# Fitting a nanobody to the surface of profilin-1

The site on profilin-1, an actin-binding protein from Caenorhabditis elegans, posed a problem of mixed chemistry. Nonpolar side chains lay among lysines, arginines and glutamates, across strands, loops and helices. A binder covering such a surface has to bury the greasy parts while leaving the polar groups with hydrogen-bond partners or access to water.

All structures and outcomes here were predicted computationally, and none was tested by experiment.

Target sequence: MSGWNAYIDTMTAAAPSIKRCAIVGAADGSVWARTEADNVFKASEEELKTFVALFNDVTQVPAKGADIEGVHYVVPRTEESLIFGKKENTGFFAVKTKSAVLIAVYEGPNEVAAQVRKAVESMQTYLNNAGY

Starting nanobody sequence: EVQLVESGGGLVQPGGSLTLSCAASGFTFDDYALAWYRQAPGKKRELVAGISSGGDTVYMDSVKGRFTISRDNAKNSVYLQMNSLRAEDTAVYYCAAPSPSDYGFDYWGQGTLVTVSS

Computed backbone of the complex, before any changes:
Amino acid sequence: MSGWNAYIDTMTAAAPSIKRCAIVGAADGSVWARTEADNVFKASEEELKTFVALFNDVTQVPAKGADIEGVHYVVPRTEESLIFGKKENTGFFAVKTKSAVLIAVYEGPNEVAAQVRKAVESMQTYLNNAGY
Amino acid sequence: EVQLVESGGGLVQPGGSLTLSCAASGFTFDDYALAWYRQAPGKKRELVAGISSGGDTVYMDSVKGRFTISRDNAKNSVYLQMNSLRAEDTAVYYCAAPSPSDYGFDYWGQGTLVTVSS
């Protein structure tokens, strides 16, 4: 998966407030790439399988919230291929492509959140155009 | 026009309790998640508790087990029950709602002051 690491680097460079992120398979939550070392993305296989399944019906997600890295987030609303959540001074954005889910965990205010969204949605478009 | 009006703040001794209320208008209350934020002097605003439209809740770690967020959709109101209050809970507390076009809790009330002091 070394080629997929370049996409991790692109997203973190585009939005430096991203603390951890991953690209996972949409069907099963398998990790294709993630932030490593001191900023390792630590979600379990079971958690990721549950998480990506949320995209099967995003309309039910605001009622349940979402879990990433053992942290529970409130999900204020969703869009067809977008789930975002909030907890304390942190949040996440997740977007679905044809084959993958991109997950970015960040810290900061709403101004930061907009930059994170833009970074993950730009990559979403890029991967969809590449057939993923 | 979205309006959020907080009430219930005041001066309380450590270990005491307060209930904050937020009356909301100008949007379809039942469809939206709501949140309580707080801001202590010289600090950034932080999310204290959130409640989804379906009643799912999230809490900041330092208030978990002490604070309870709830909602009453018939009254368009959200509440924060604060128990076992500590000096560090002193802050202005804000009720917040998401805007339809943004990715956060961008509508805010004027706030209600909670002071925890002997």

Numbering runs sequentially along each chain and follows no antibody scheme. Each mutant was compared with its parent, the best design up to that point. The starting nanobody had no reliable placement on the target.

## 1. S101E+D102G+Y103W

The CDR3 mutations S101E+D102G+Y103W were predicted to weaken binding, and the starting design remained the parent. They shifted a negative charge one place along the loop, added a flexible glycine and enlarged an aromatic ring. Neither design docked convincingly, so no contact could explain the loss.

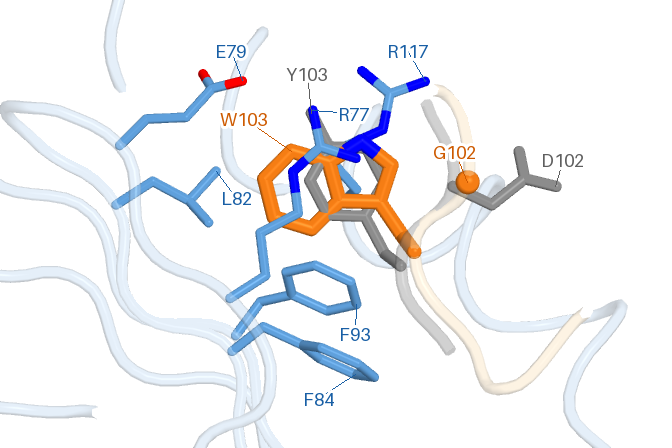
Y103W and D102G, with old side chains in gray and new in orange, beside target Arg77, Glu79, Leu82, Phe84, Phe93 and Arg117 in blue. Only one of the repeated predictions is pictured each time, with dashes for its possible hydrogen bonds; a bond that most other predictions lack is treated as absent in the text.

## 2. S99T+P100G+S101G

S99T+P100G+S101G left predicted binding essentially unchanged and was not kept. Replacing a proline and a serine with glycines should have loosened CDR3 considerably, but the nanobody still found no well-defined position.

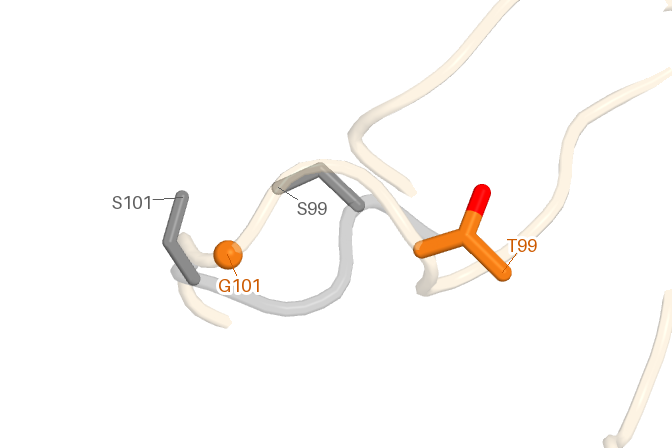
S101G and S99T, with no target residue near enough to be drawn.

## 3. S101E+Y103T

S101E+Y103T gave a slight predicted gain and became the parent. An interface could now be read: in CDR3, Thr103 rested against target Phe93 and Arg117, while Glu101 only grazed target Arg77. Threonine's small, partly nonpolar side chain may have suited a spot between a ring and an arginine, though both mutations could have contributed.

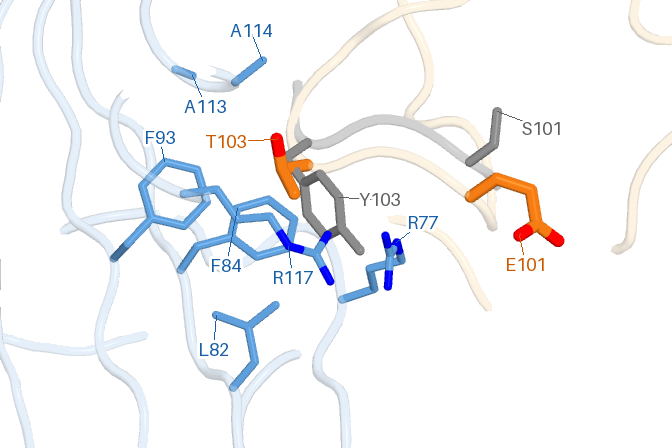
Y103T and S101E with target Arg77, Leu82, Phe84, Phe93, Ala113, Ala114 and Arg117.

## 4. T103Y

Restoring the tyrosine with T103Y made no appreciable difference to predicted binding, so the parent kept Thr103. The threonine had lain against target Phe93 and Arg117, whereas the tyrosine mutant could not be placed with confidence. The comparison gave little reason to prefer either side chain in this background.

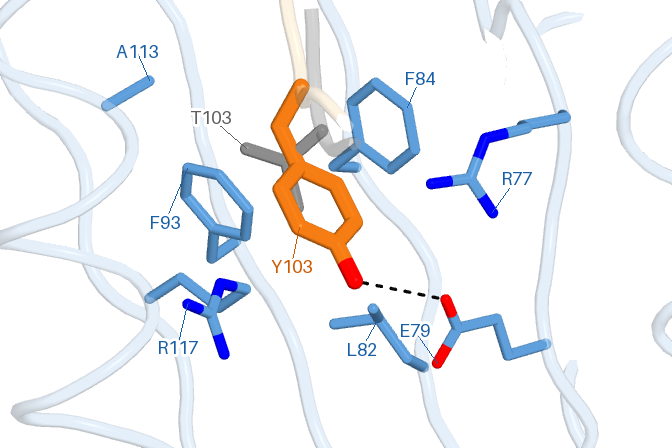
T103Y with target Arg77, Glu79, Leu82, Phe84, Phe93, Ala113 and Arg117.

## 5. Y32W+D102G+T103Y

The Y32W+D102G+T103Y mutant was a better predicted binder and was carried forward. Binder Tyr103 kept the threonine's contacts with target Phe93 and Arg117 and also reached Ala114 on the target helix. Binder Gly102 hydrogen-bonded through its backbone to target Arg77, as the aspartate had, and Trp32 in CDR1 brushed target Pro76 as lightly as the tyrosine before it.

Since T103Y alone had been neutral, the gain seemed to need at least one of its companions. Perhaps glycine let the loop turn so as to seat the neighbouring ring.

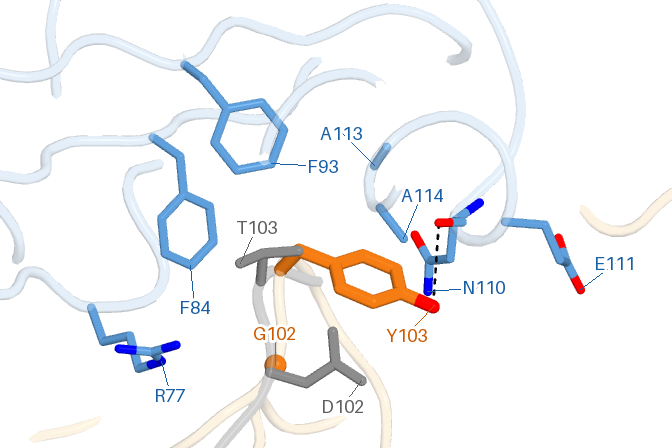
T103Y and D102G with target Arg77, Phe84, Phe93, Asn110, Glu111, Ala113 and Ala114.

## 6. G55D+S99K

With G55D+S99K, the nanobody was predicted to bind more weakly, and the parent stood. In CDR2, Gly55 had skimmed target Ala63, but Asp55 found no lasting partner. In CDR3, the backbone hydrogen bond from Ser99 to target Arg77 gave way to a faint contact between Lys99 and target Thr59. The nanobody had docked differently, and neither new charge could be blamed separately.

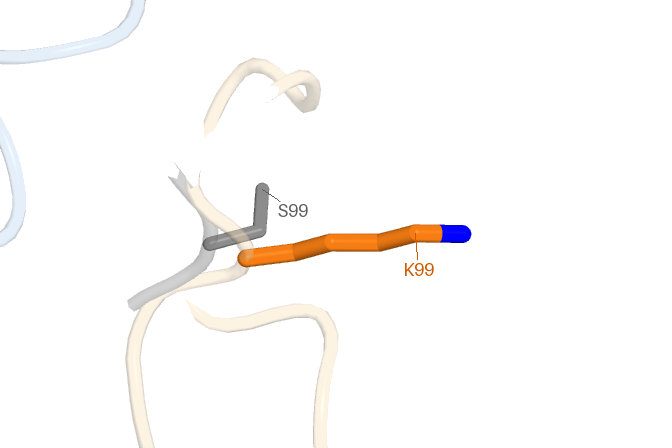
S99K, with the old binder superimposed on the new pose and no target residue near enough to be drawn.

## 7. G54I

G54I alone caused a large predicted loss and was discarded. Gly54 in CDR2 had sat just within reach of target Pro62 and Ala63, and with isoleucine there the docking became uncertain. A branched side chain may have had no room against that helix, or the turn may have needed backbone angles that glycine adopts most easily.

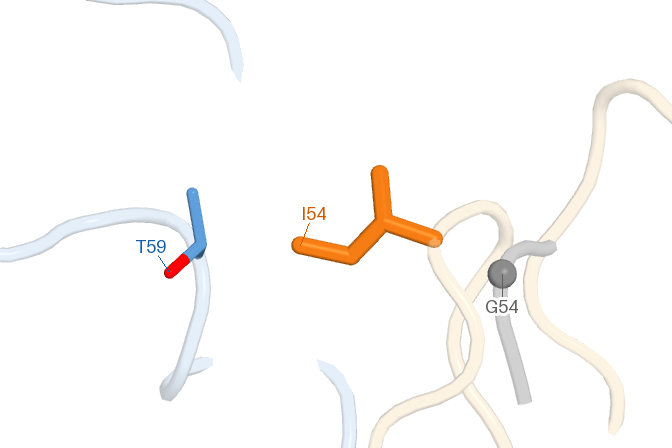
G54I and target Thr59, with the old binder superimposed on the new pose.

## 8. W32Y+A33G

The CDR1 pair W32Y+A33G made a poorer predicted binder and was dropped. In the parent, Ala33 pressed against target Pro76, which Trp32 hardly reached; the mutant had no dependable placement. Losing a methyl group against the proline ring was a plausible cause, although the two mutations were not separated.

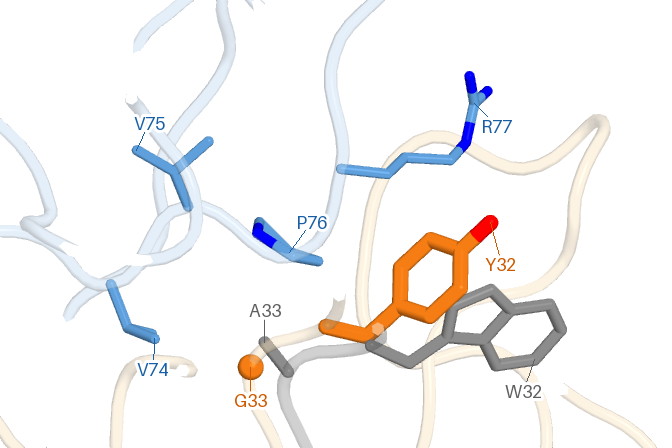
A33G and W32Y with target Val74, Val75, Pro76 and Arg77.

## 9. L34M

L34M probably weakened predicted binding, and the parent was retained. Neither leucine nor methionine at this CDR1 position held a contact with the target. Elsewhere, the backbone of binder Tyr59 gained a hydrogen bond to target Lys87, while binder Tyr103 lost its packing against target Phe93. Any effect was presumably indirect, passed through the nanobody's own packing.

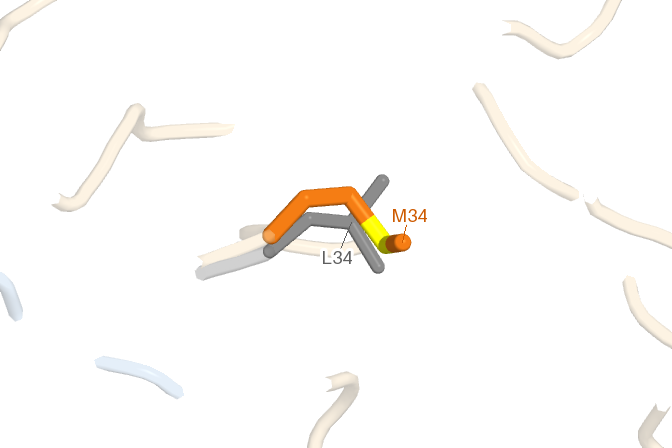
L34M, with no target residue near enough to be drawn.

## 10. W32Y+S52G+E101S

W32Y+S52G+E101S was predicted to bind far more tightly and became the parent. Binder Tyr32 lay against target Arg77, where tryptophan had only grazed Pro76, and binder Ala33 gained a main-chain-to-main-chain hydrogen bond with that proline. In CDR2, Ser52 had packed against target Ala63 and hydrogen-bonded to its backbone; Gly52 kept only light contacts, with target Pro62 and Val74. Binder Ser101 brushed target Arg117 as well as Arg77.

The gain thus came despite a lost hydrogen bond. Removing the Ser52 side chain may have let CDR1 settle closer, but the credit belonged to the three mutations together.

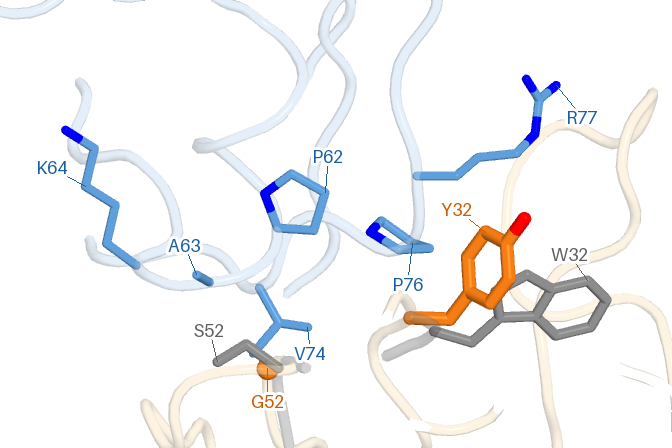
S52G and W32Y with target Pro62, Ala63, Lys64, Val74, Pro76 and Arg77.

## 11. D31W+Y103M+D106T

A large predicted loss followed D31W+Y103M+D106T, which was set aside. The parent's Tyr103 had covered target Phe93, Ala113, Ala114 and Arg117, while its Asp31 and Asp106 made marginal contacts with target Pro62 and Asn110, respectively. No credible pose survived. The cause could have been the missing ring, the added bulk in CDR1 or the removal of two negative charges near a largely basic site.

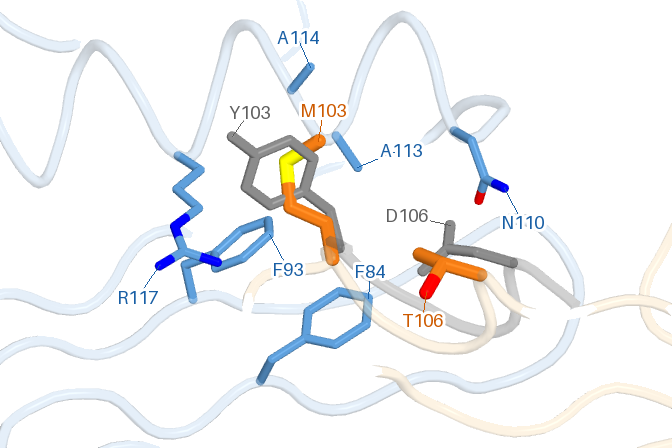
Y103M and D106T with target Phe84, Phe93, Asn110, Ala113, Ala114 and Arg117.

## 12. L34M+G55D+S99K+P100D

L34M+G55D+S99K+P100D was predicted to strengthen binding slightly, and all four mutations were carried forward. Binder Lys99 and Asp100 preserved their predecessors' backbone hydrogen bonds to target Arg77. Binder Met34 stayed off the target, and Asp55 skimmed target Ala63 as glycine had. Binder Ser53 gained packing against target Pro62 while losing a hydrogen bond to its backbone, and binder Gly54 lost a main-chain bond with target Ala63.

These exchanges did not clearly explain the gain. Three of the mutations had appeared in earlier predicted losses, one of them uncertain, so their effects seemed to depend on the surrounding sequence.

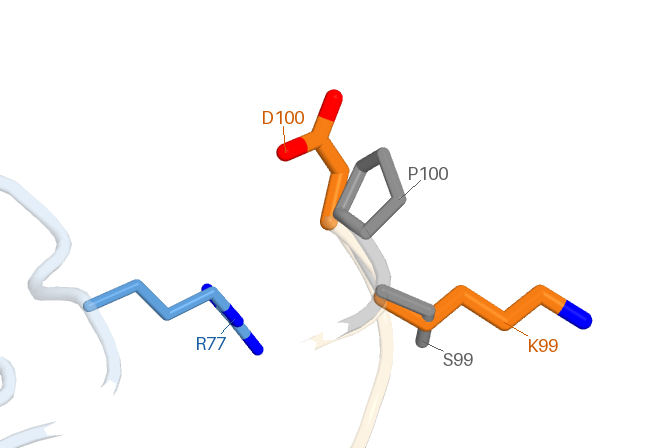
P100D and S99K with target Arg77.

## 13. G52I+Y103W

G52I+Y103W produced a far poorer predicted binder, leaving the parent in place. Binder Gly52 had lain close to target Pro62 and Val74, and binder Tyr103 against target Ala113, Ala114 and Arg117. With both enlarged, the nanobody no longer docked reliably. Crowding was a reasonable inference at either position; Trp103 had also featured in the first mutant's loss, but likewise in company.

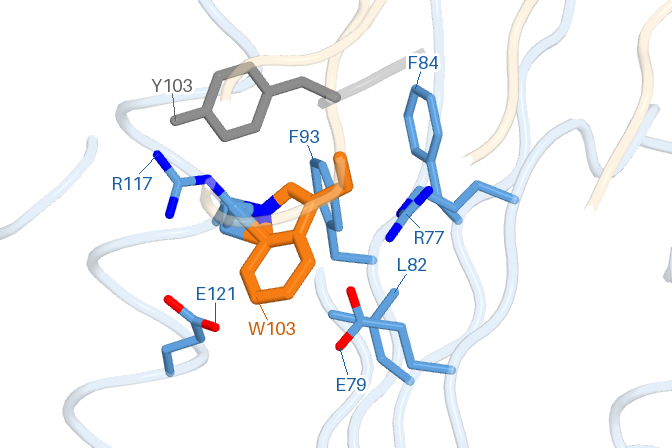
Y103W with target Arg77, Glu79, Leu82, Phe84, Phe93, Arg117 and Glu121.

## 14. A33F+D56T+G104V

The A33F+D56T+G104V mutant was predicted to bind much more weakly and was rejected. It altered all three CDRs and left no trustworthy pose. Binder Ala33 had supplied packing and a main-chain bond to target Pro76. Binder Asp56 had lain against target Lys64 and His72, hydrogen-bonding to the histidine, and binder Gly104 had lightly met target Pro76, Phe84, Lys86 and Asn110.

Phenylalanine and valine may have overfilled tight spaces, while threonine removed a carboxylate suited to its polar neighbours. Their separate costs remained unknown.

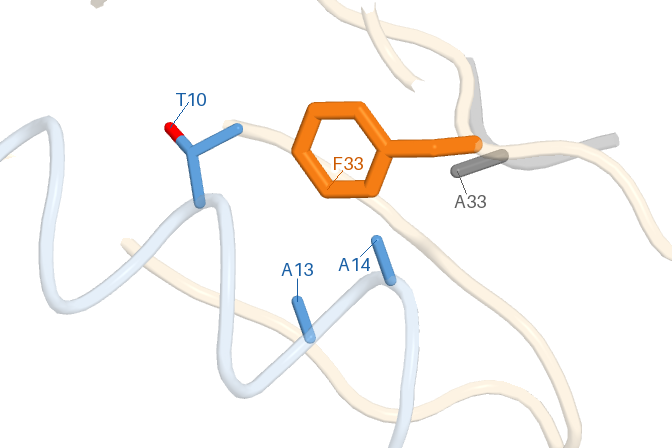
A33F and target Thr10, Ala13 and Ala14, with the old binder superimposed on the new pose.

## 15. K99R+S101T+Y103L

Predicted binding held about level with K99R+S101T+Y103L, and the parent was kept. Binder Arg99 maintained the backbone bond to target Arg77, and Thr101 grazed target Arg77 and Arg117 as serine had. Binder Leu103 covered the same target residues as tyrosine (Ala113, Ala114 and Arg117), reached target Asn110 and added a backbone bond to target Lys86. Meanwhile, binder Gly102 lost its bond to target Arg77. The changes may have offset one another, and an aromatic ring at binder position 103 appeared dispensable here.

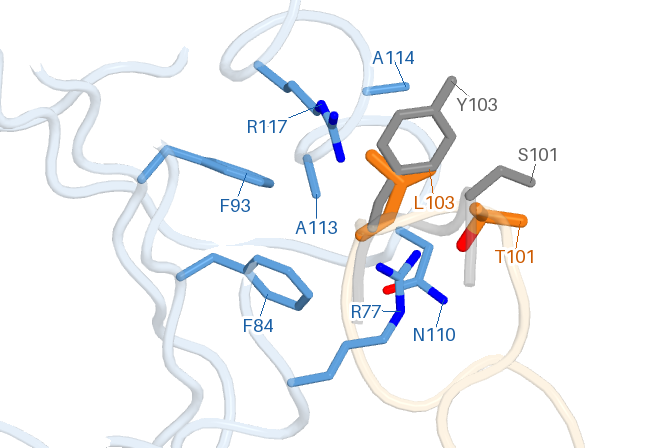
Y103L and S101T with target Arg77, Phe84, Phe93, Asn110, Ala113, Ala114 and Arg117.

## 16. K99T+D100S+S101E

K99T+D100S+S101E brought a slight predicted loss and was not adopted. Binder Thr99 and Ser100 retained the backbone hydrogen bonds to target Arg77. Binder Glu101 formed one to target Arg117, where serine had only brushed the two arginines. These contacts did not account for the decline.

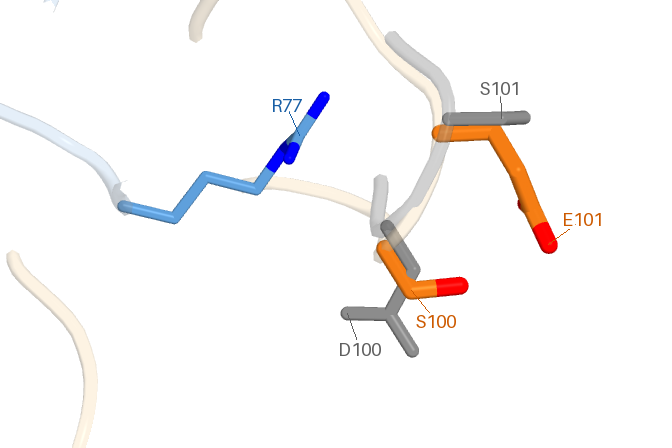
D100S and S101E with target Arg77.

## The final design and what the target favored

The best design was mutant 12, a far better predicted binder than the start, with a confidently modelled interface. Its net mutations were L34M+S52G+G55D+S99K+P100D+D102G.

Final nanobody sequence: EVQLVESGGGLVQPGGSLTLSCAASGFTFDDYAMAWYRQAPGKKRELVAGIGSGDDTVYMDSVKGRFTISRDNAKNSVYLQMNSLRAEDTAVYYCAAPKDSGYGFDYWGQGTLVTVSS

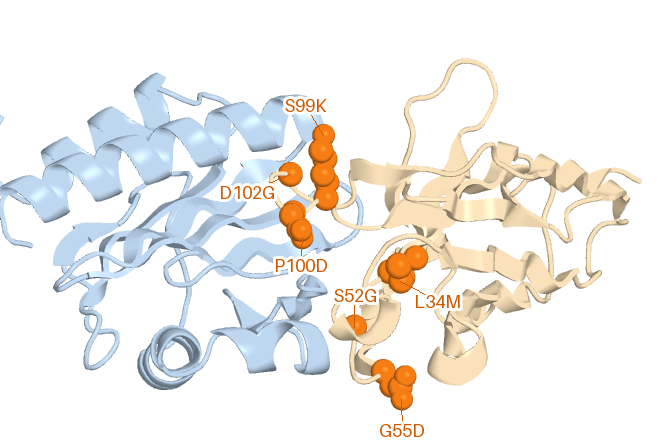
The whole final complex, with the target in pale blue, the binder in pale orange and side chains that differ from the start as orange spheres.

The predictions favored a binder that gathered around target Pro76 and Arg77, often with its main chain. The backbones of binder residues 99, 100 and 102 hydrogen-bonded to the arginine, which may explain why several polar side chains were tolerated at 99 and 100. Binder Tyr32 and Pro98 packed against that arginine, while binder Ala33, Pro98 and Phe105 met the proline. Binder position 103 covered the target helix at Ala113, Ala114 and Arg117, where tyrosine served, as did leucine in one combination.

Further along, binder Ser53 hydrogen-bonded to the target backbone at Pro62 and Ala63, Asp56 engaged target Lys64 and His72, and Val58 lay along the target strand from His72 to Val74. Framework Leu47, Met60 and Asp61 met target Lys86 to Glu88, with Asp61 forming a salt bridge to Lys87 despite the like charge of Glu88 nearby. Of these binder residues, only Asp56 was ever mutated.

The predictions also favored small residues at close approaches: alanine at binder position 33 and glycine at 52, 54 and 104. Bulk there was the main thing to avoid, shown in isolation at 54 and only in combinations at the others.